Side-chain variants of a minibinder against a MobA/MobL family protein

The starting design is a 76-residue minibinder that lays two strands and a helix against its target, a MobA/MobL family protein from Pseudomonadota. All structures and binding outcomes described here are computed predictions, and none has been measured.

The target sequence, which may be one domain of the protein, is: MAIYHLSMKIISRKNGYSAVASAAYRSGSVIPDDRTGLTHDYTRKRGVDDAVILTPANAPSWCGDRSVLWNAVEKAEQRRNSQLAREIELAIPREISREAAREAVLAFVRENFVSRGMIADVAFH

The starting binder sequence is: GDAYMIPPLKPSDPNATDDEILAELARRSVEALEGFRRAGGPEWRLTIVEIIPSKIGEVLRVDVYWRAKRLTPEEQ

Modelled complex:
């Protein structure tokens, strides 16, 4: 019987963490970083099946744009030791289809985080 | 899959101690796993093997190791 892993952590800007770089990496996309002037280009990353942003019903429409969203997060959290995001990693058992896993993960994220007013950027690898 | 959650324009409680944050992360980690089990349906039983809260540098994290078993209709 295989052992699977879930982790949850607080991500902050301490020691050079970049929420923009992390979002680009996990989604396999290209995002210009307004704070540093660098562009984080992970379009050649393999294994990213899908990435979707879930927003509360009252969120402004720009929250659905990954580049705008994560640059706004960086700007809003410019304080030293600011906490930028919570990261959840969850391994999916092989016995569950990718479609069923996707639906279960998204339903879970909506019920437990988006319903509380959080925005979630979800990547499936 | 991986998920990043952004609080609604405000950070976490700025007065929370590291121990309080780790306790919340542990509770949220268990809730997350149970939520995933519910979404997967009644044919699944999840067993938590170990829960490890830690601080590495300035990163606070909780790691949960778990197993999944598909139940027969009789076991459900």
């Amino acid at each position: 019987m295989a052992i699977y892993h879930l982790s949850m952590k607080i991500i902050s800007r301490k020691n050079g963490y970049s929420a923009v770089a992390s979002a680009a990496y996990r989604s396999g996309s290209v995002i210009p970083d307004d704070r540093t002037g660098l562009t984080h280009d992970y379009t050649r990353k393999r294994g990213v099946d899908d990435a979707v942003i879930l927003t509360p019903a009252n969120a402004p429409s720009w929250c659905g744009d990954r580049s705008v969203l994560w640059n706004a997060v960086e700007k809003a959290e410019q304080r030293r030791n600011s906490q930028l995001a919570r990261e959840i990693e969850l391994a999916i058992p092989r016995e569950i289809s990718r479609e069923a896993a996707r639906e279960a993960v998204l339903a879970f994220v909506r019920e437990n985080f988006v319903s509380r007013g959080m925005i979630a950027d979800v990547a499936f690898h | 899959g991986d998920a990043y959650m952004i609080p609604p324009l405000k950070p976490s409680d700025p007065n929370a101690t590291d121990d309080e944050i780790l306790a919340e992360l542990a509770r949220r980690s268990v809730e997350a796993l149970e939520g995933f089990r519910r979404a997967g349906g009644p044919e699944w039983r999840l067993t938590i093997v170990e829960i490890i809260p830690s601080k590495i540098g300035e990163v606070l994290r909780v790691d949960v190791y778990w197993r999944a078993k598909r139940l027969t209709p009789e076991e459900q």

The binder's third strand pairs with a target strand, so that binder Leu60, Val62, Val64 and Trp66 form backbone hydrogen bonds with target Ile10, Met8, Leu6 and Tyr4, respectively. The binder's helix sets Leu25, Leu33 and Phe36 against hydrophobic target residues. In its first strand, Tyr4 lies against target Arg26 and Glu87, Met5 against target Ile88 and Phe113, and Ile6 against target Trp70. Each variant carries one mutation in the binder and is compared with the parent, the best design up to that point.

With p.Asp2Val, in the first strand, the design comes out ahead in the prediction. Binder Asp2 holds its negative charge close to that of target Glu89. Valine instead packs against target Val105 and Phe124 and forms a backbone hydrogen bond with target Leu90. Removing the repulsion and supplying a nonpolar residue suited to a strand probably both help, outweighing contacts lost elsewhere with target Gln83 and Ala104. This variant becomes the parent.

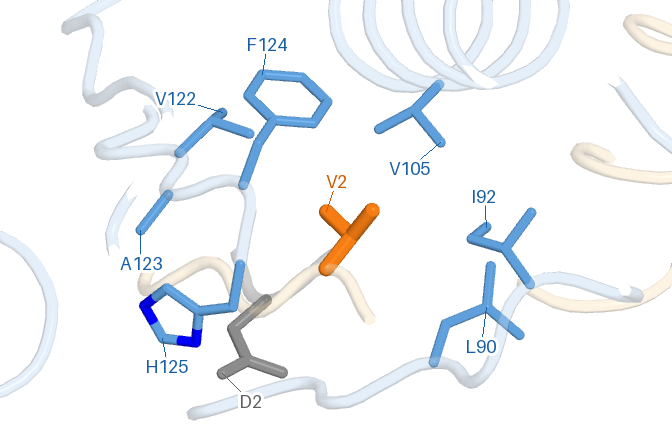
The p.Asp2Val site, with the old side chain in gray, the new one in orange and target residues, including Leu90, Val105 and Phe124, in blue. Here and below, any dashes link polar atoms that lie close in one sampled model; the description keeps to bonds found in a majority of the models.

The helix mutation p.Leu33Ile is expected to give a far weaker binder. Both isomers touch target Leu6, but in the variant binder Val64 no longer packs against that residue, although binder Phe36 gains contacts with target Pro93 and Ala104. Isoleucine branches closer to the backbone and may fit this helical site poorly, though the contacts hardly account for so large a loss.

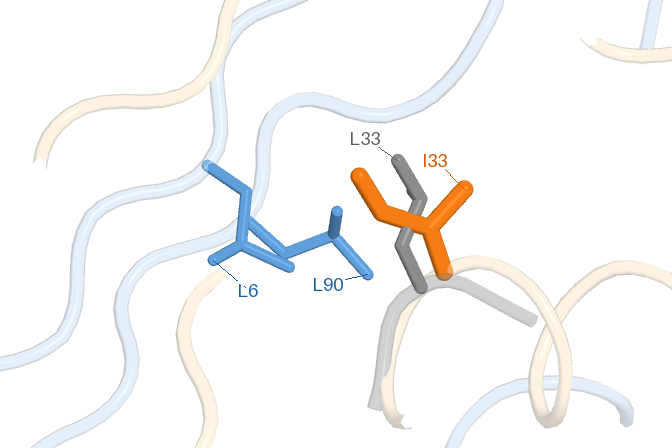
Binder p.Leu33Ile beside target Leu6 and Leu90.

Also in the helix, p.Leu25Lys comes out far behind in the prediction. Binder Leu25 rests on target Met8 and Ile10, whereas the lysine variant cannot be placed reliably on the target. Its contacts are therefore unknown, but putting a charge against these nonpolar side chains is a likely cost.

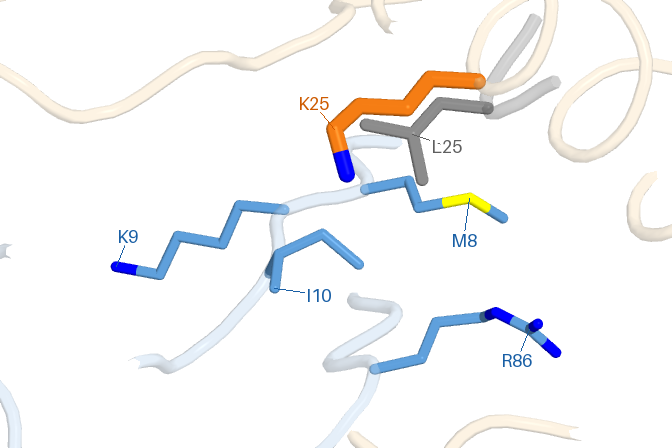
The p.Leu25Lys site with target Met8, Lys9, Ile10 and Arg86.

A weaker binder is expected from p.Val59Trp, in the third strand. The valine touches target Lys9, Asn15 and Tyr17. Tryptophan keeps only the last of these and adds target Ile11, which suggests that the large ring reaches new surface at the expense of the fit a compact side chain achieves.

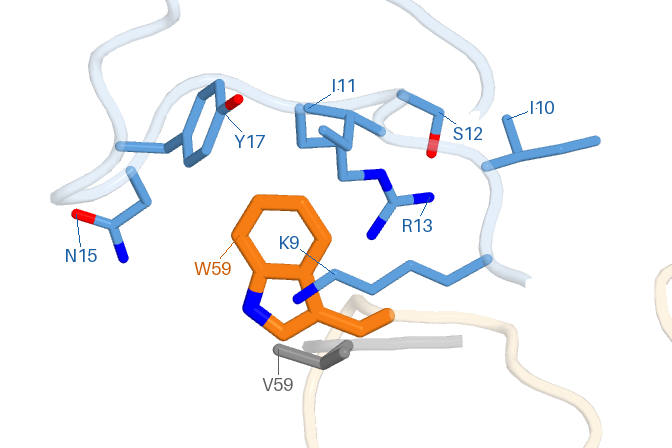
Binder p.Val59Trp among target Lys9, Ile11, Asn15 and Tyr17.

The first-strand variant p.Ile6Lys falls behind the parent in the prediction. In this parent, binder Ile6 sits differently than at the start, with a backbone hydrogen bond to target Arg86 and its side chain against target Phe113 and Ala120. Lysine merely grazes target Ile119. A charged, flexible residue appears to cost both the hydrophobic packing and the local strand pairing.

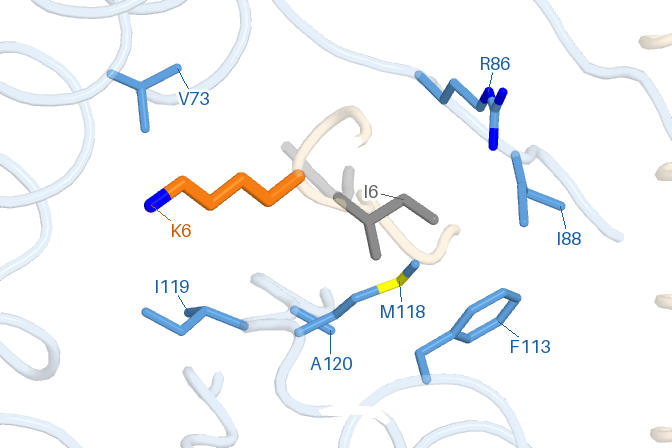
The p.Ile6Lys site with target Arg86, Phe113, Ile119 and Ala120.

For p.Val62His, the prediction is a much weaker binder. Binder Val62 lies in the middle of the third strand, where its backbone pairs with target Met8, and no dependable arrangement of the complex emerges with histidine. Since histidine could in principle make the same backbone bond, its larger, more polar ring is the likelier difficulty.

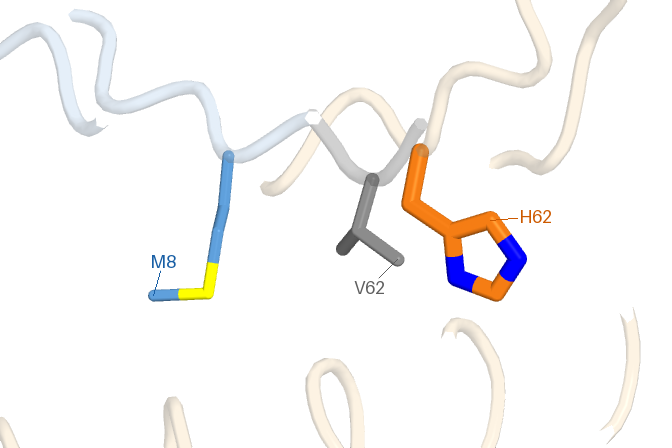
The p.Val62His variant laid onto the earlier design's pose, next to target Met8.

The mutation p.Met5Trp leaves the design behind in the prediction. In the parent, this first-strand methionine fits against target Ser22, Ala23, Trp70 and Glu87 and forms a backbone hydrogen bond with target Asp121. Tryptophan makes only glancing contact with target Arg86, Ile88 and the stretch from Met118 to Asp121. The rigid ring seems unable to occupy the space that the flexible methionine fills.

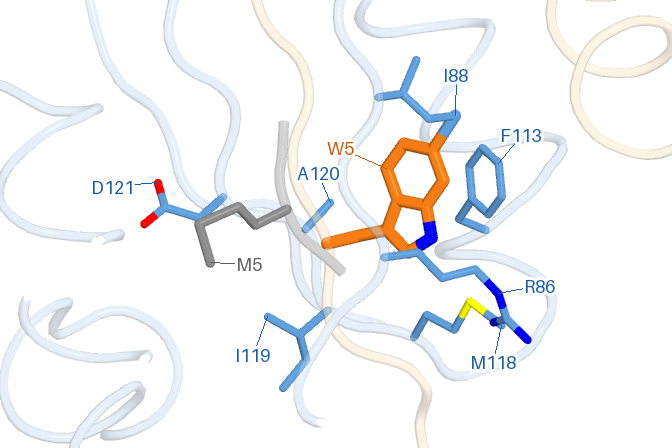
Binder p.Met5Trp near target Arg86, Ile88 and Met118 to Asp121.

Shortening the first-strand valine with p.Val2Ala leaves the prediction essentially unchanged. Alanine retains the backbone bond to target Leu90 and the packing against target Val105 and Phe124. The earlier gain at this position may thus owe more to removing aspartate than to the particular shape of valine. The parent keeps Val2.

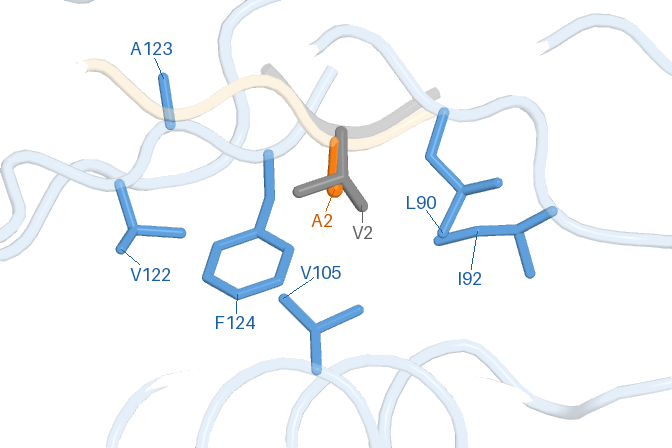
The p.Val2Ala site with target Leu90, Val105 and Phe124.

The helix variant p.Phe36Leu is expected to bind more weakly. Binder Phe36 contacts target Leu90, Ile92 and Val105, and leucine keeps the first two while exchanging the third for target Ile96. Both side chains are hydrophobic, so the preference probably reflects how well the broader aromatic ring fills this patch.

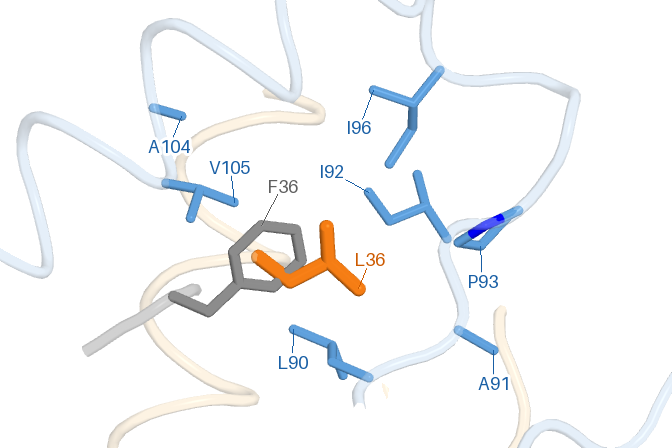
Binder p.Phe36Leu among target Leu90, Ile92, Ile96 and Val105.

At the neighboring position, p.Gly35Trp comes out far behind in the prediction. Binder Gly35 only brushes target Phe108, while tryptophan lies against both target Phe108 and Glu111. Elsewhere, binder Trp44 loses its contact with target Ile96. The added bulk may disturb the seating of the helix, and more contact at one position evidently need not improve the whole interface.

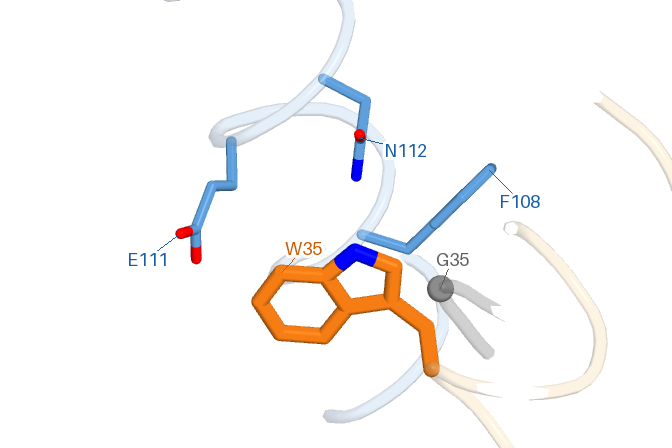
The p.Gly35Trp site with target Phe108, Glu111 and Asn112.

With p.Leu33Tyr, a far weaker binder is expected. The parent's leucine meets target Leu6, but the tyrosine variant has no trustworthy modelled position on the target. Taken with the isoleucine result, this suggests a helix site that depends on the shape of leucine and accepts neither different branching nor a larger ring with a polar tip.

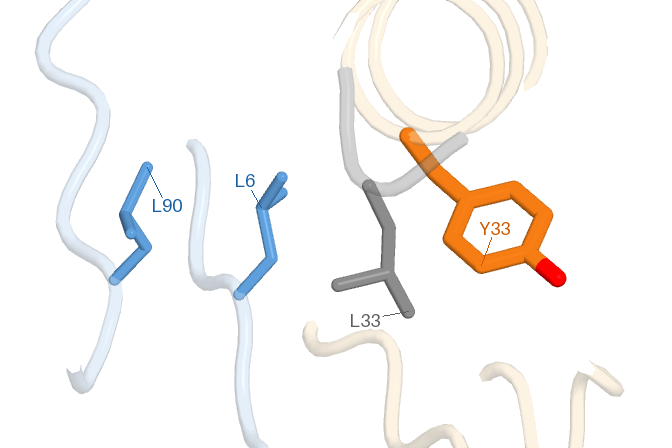
Binder p.Leu33Tyr beside target Leu6 and Leu90.

In the first strand, p.Tyr4Met comes out far ahead in the prediction. Both residues form a backbone hydrogen bond with target Ile88 and pack against target Ile88, Val109 and Val122, but methionine touches target Phe108 where tyrosine touches target Phe113. Further along, binder Met5, Pro7 and Leu9 gain contacts with target Ala19, Ile119 and Gly117, respectively, while binder Phe36 loses target Val105. A flexible side chain without a hydroxyl plausibly suits this hydrophobic pocket better and lets the adjoining segment settle. The variant, carrying Val2 and Met4, becomes the parent.

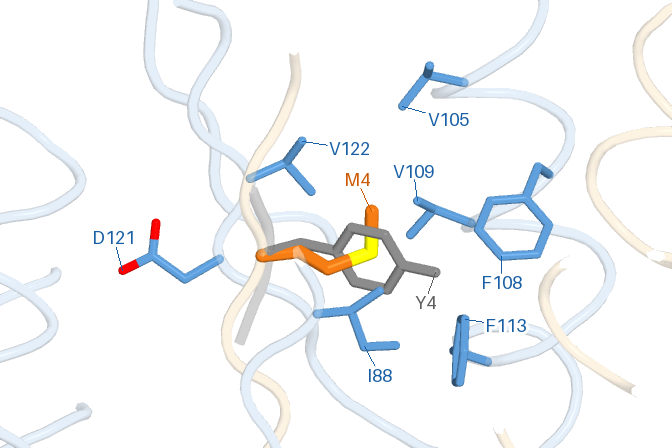
The p.Tyr4Met site with target Ile88, Phe108, Val109, Phe113 and Val122.

The third-strand variant p.Val64Leu is about level with this parent in the prediction. Leucine preserves both the backbone bond and the side-chain contact with target Leu6. There seems to be room for an extra carbon but no benefit from it, and the binder retains Val64.

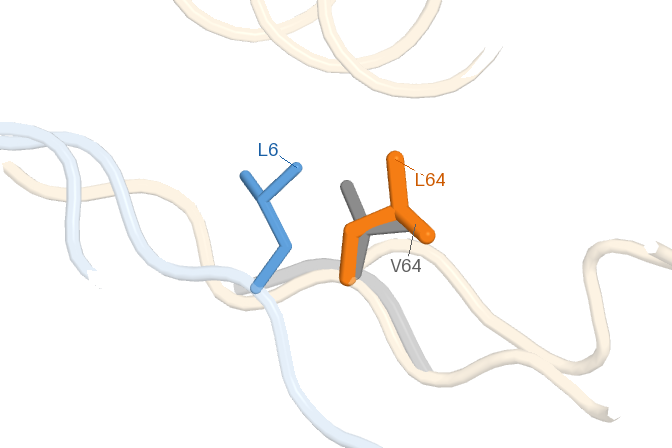
Binder p.Val64Leu next to target Leu6.

Predicted binding is much the same after p.Glu58Gly, in the loop before the third strand. The glutamate lies against target Lys14 and Asn15, whereas glycine offers a hydrogen bond from its backbone to target Asn15. The side chain appears dispensable, or the new bond offsets its loss. The mutation is not carried forward.

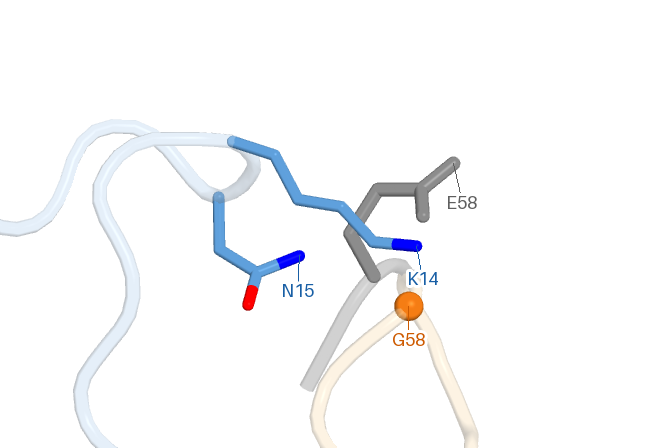
The p.Glu58Gly site with target Lys14 and Asn15.

Applied to the parent that carries Met4, p.Val2Ala again makes no appreciable difference to the prediction. Alanine gives up side-chain contact with target Leu90 but keeps the backbone bond to it, along with the packing against target Val105 and Phe124. Either small nonpolar residue thus seems adequate in both backgrounds, and valine stays.

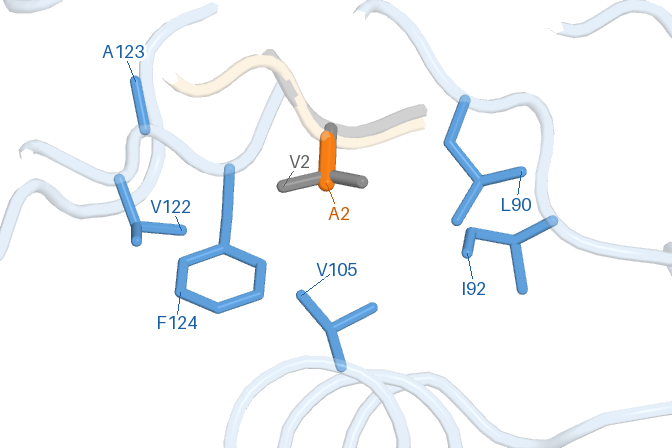
Binder p.Val2Ala among target Leu90, Ile92, Val105 and Phe124.

The loop mutation p.Pro14Glu comes out neither ahead nor behind in the prediction. Binder Pro14 scarcely reaches target Arg79, while glutamate rests against it and forms a salt bridge. A charge pair in a loop may do little more than repay the cost of displacing water and ordering two flexible side chains. The parent is unchanged.

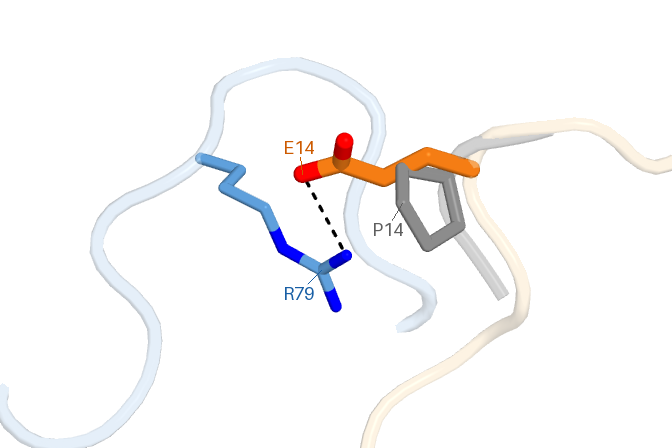
The p.Pro14Glu site with target Arg79.

At the same position, p.Pro14Trp is expected to bind about as well as the parent. The faint contact with target Arg79 gives way to packing against target Gln83, and contacts around binder Met5 to Pro7 are rearranged. Since proline, glutamate and tryptophan fare alike, this position probably contributes little, and proline is retained.

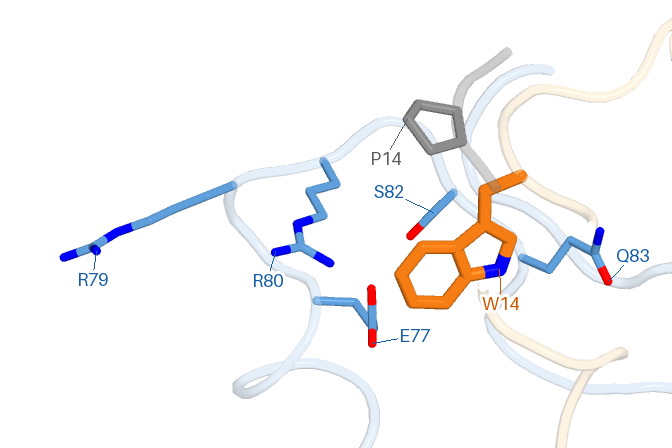
Binder p.Pro14Trp near target Arg79, Ser82 and Gln83.

The third-strand mutation p.Trp66Met puts the design far behind in the prediction. Binder Trp66 spans target Tyr4, His5, Leu90 and Pro93, whereas methionine keeps only the backbone bond and packing with target Tyr4. Binder Val2, Phe36 and Trp44 also lose packing against target Leu90, Ile92 and Ile96, respectively, and new contacts from binder Phe36 and Ala68 do not compensate. The broad indole ring appears to bridge two segments of the target and to support the packing around it.

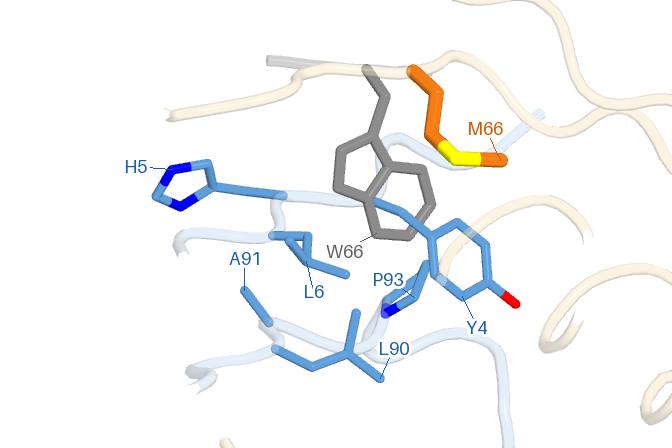
The p.Trp66Met site with target Tyr4, His5, Leu90 and Pro93.

The best design overall carries p.Asp2Val and p.Tyr4Met. It is expected to be a far stronger binder than the starting design, and its interface is modelled with confidence.

Its sequence is: GVAMMIPPLKPSDPNATDDEILAELARRSVEALEGFRRAGGPEWRLTIVEIIPSKIGEVLRVDVYWRAKRLTPEEQ

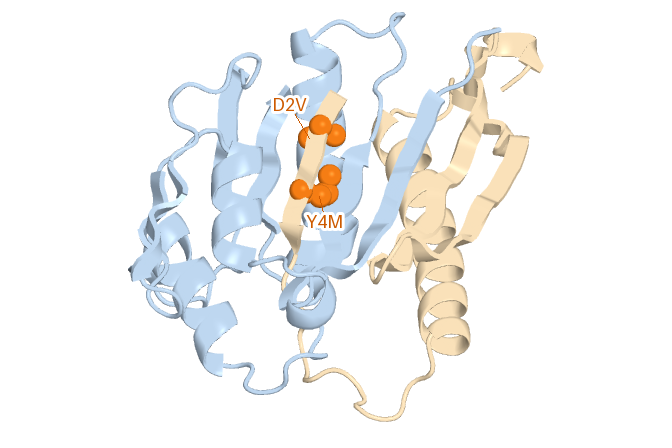
The whole final complex, with the target in pale blue, the binder in pale orange and the side chains changed by p.Asp2Val and p.Tyr4Met as orange spheres.

Against this target, the predictions favor a binder that pairs two strands with the target's backbone and supports them with well-fitted hydrophobic side chains. On the binder's first strand, they favor valine or alanine over aspartate at position 2, flexible methionine over the aromatic residues tried at positions 4 and 5, and isoleucine over lysine at position 6. On its third strand, they favor compact valines at 59 and 62, valine or leucine at 64, and the wide ring of Trp66. In its helix, they favor Leu25, Leu33 and Phe36, with glycine preferred to tryptophan at 35. Binder loop positions 14 and 58 tolerate the changes tried without any gain. The predictions weigh against charges facing the target's hydrophobic patches, an acidic residue beside target Glu89, large rings where smaller side chains already fit, and smaller replacements for binder Phe36 and Trp66.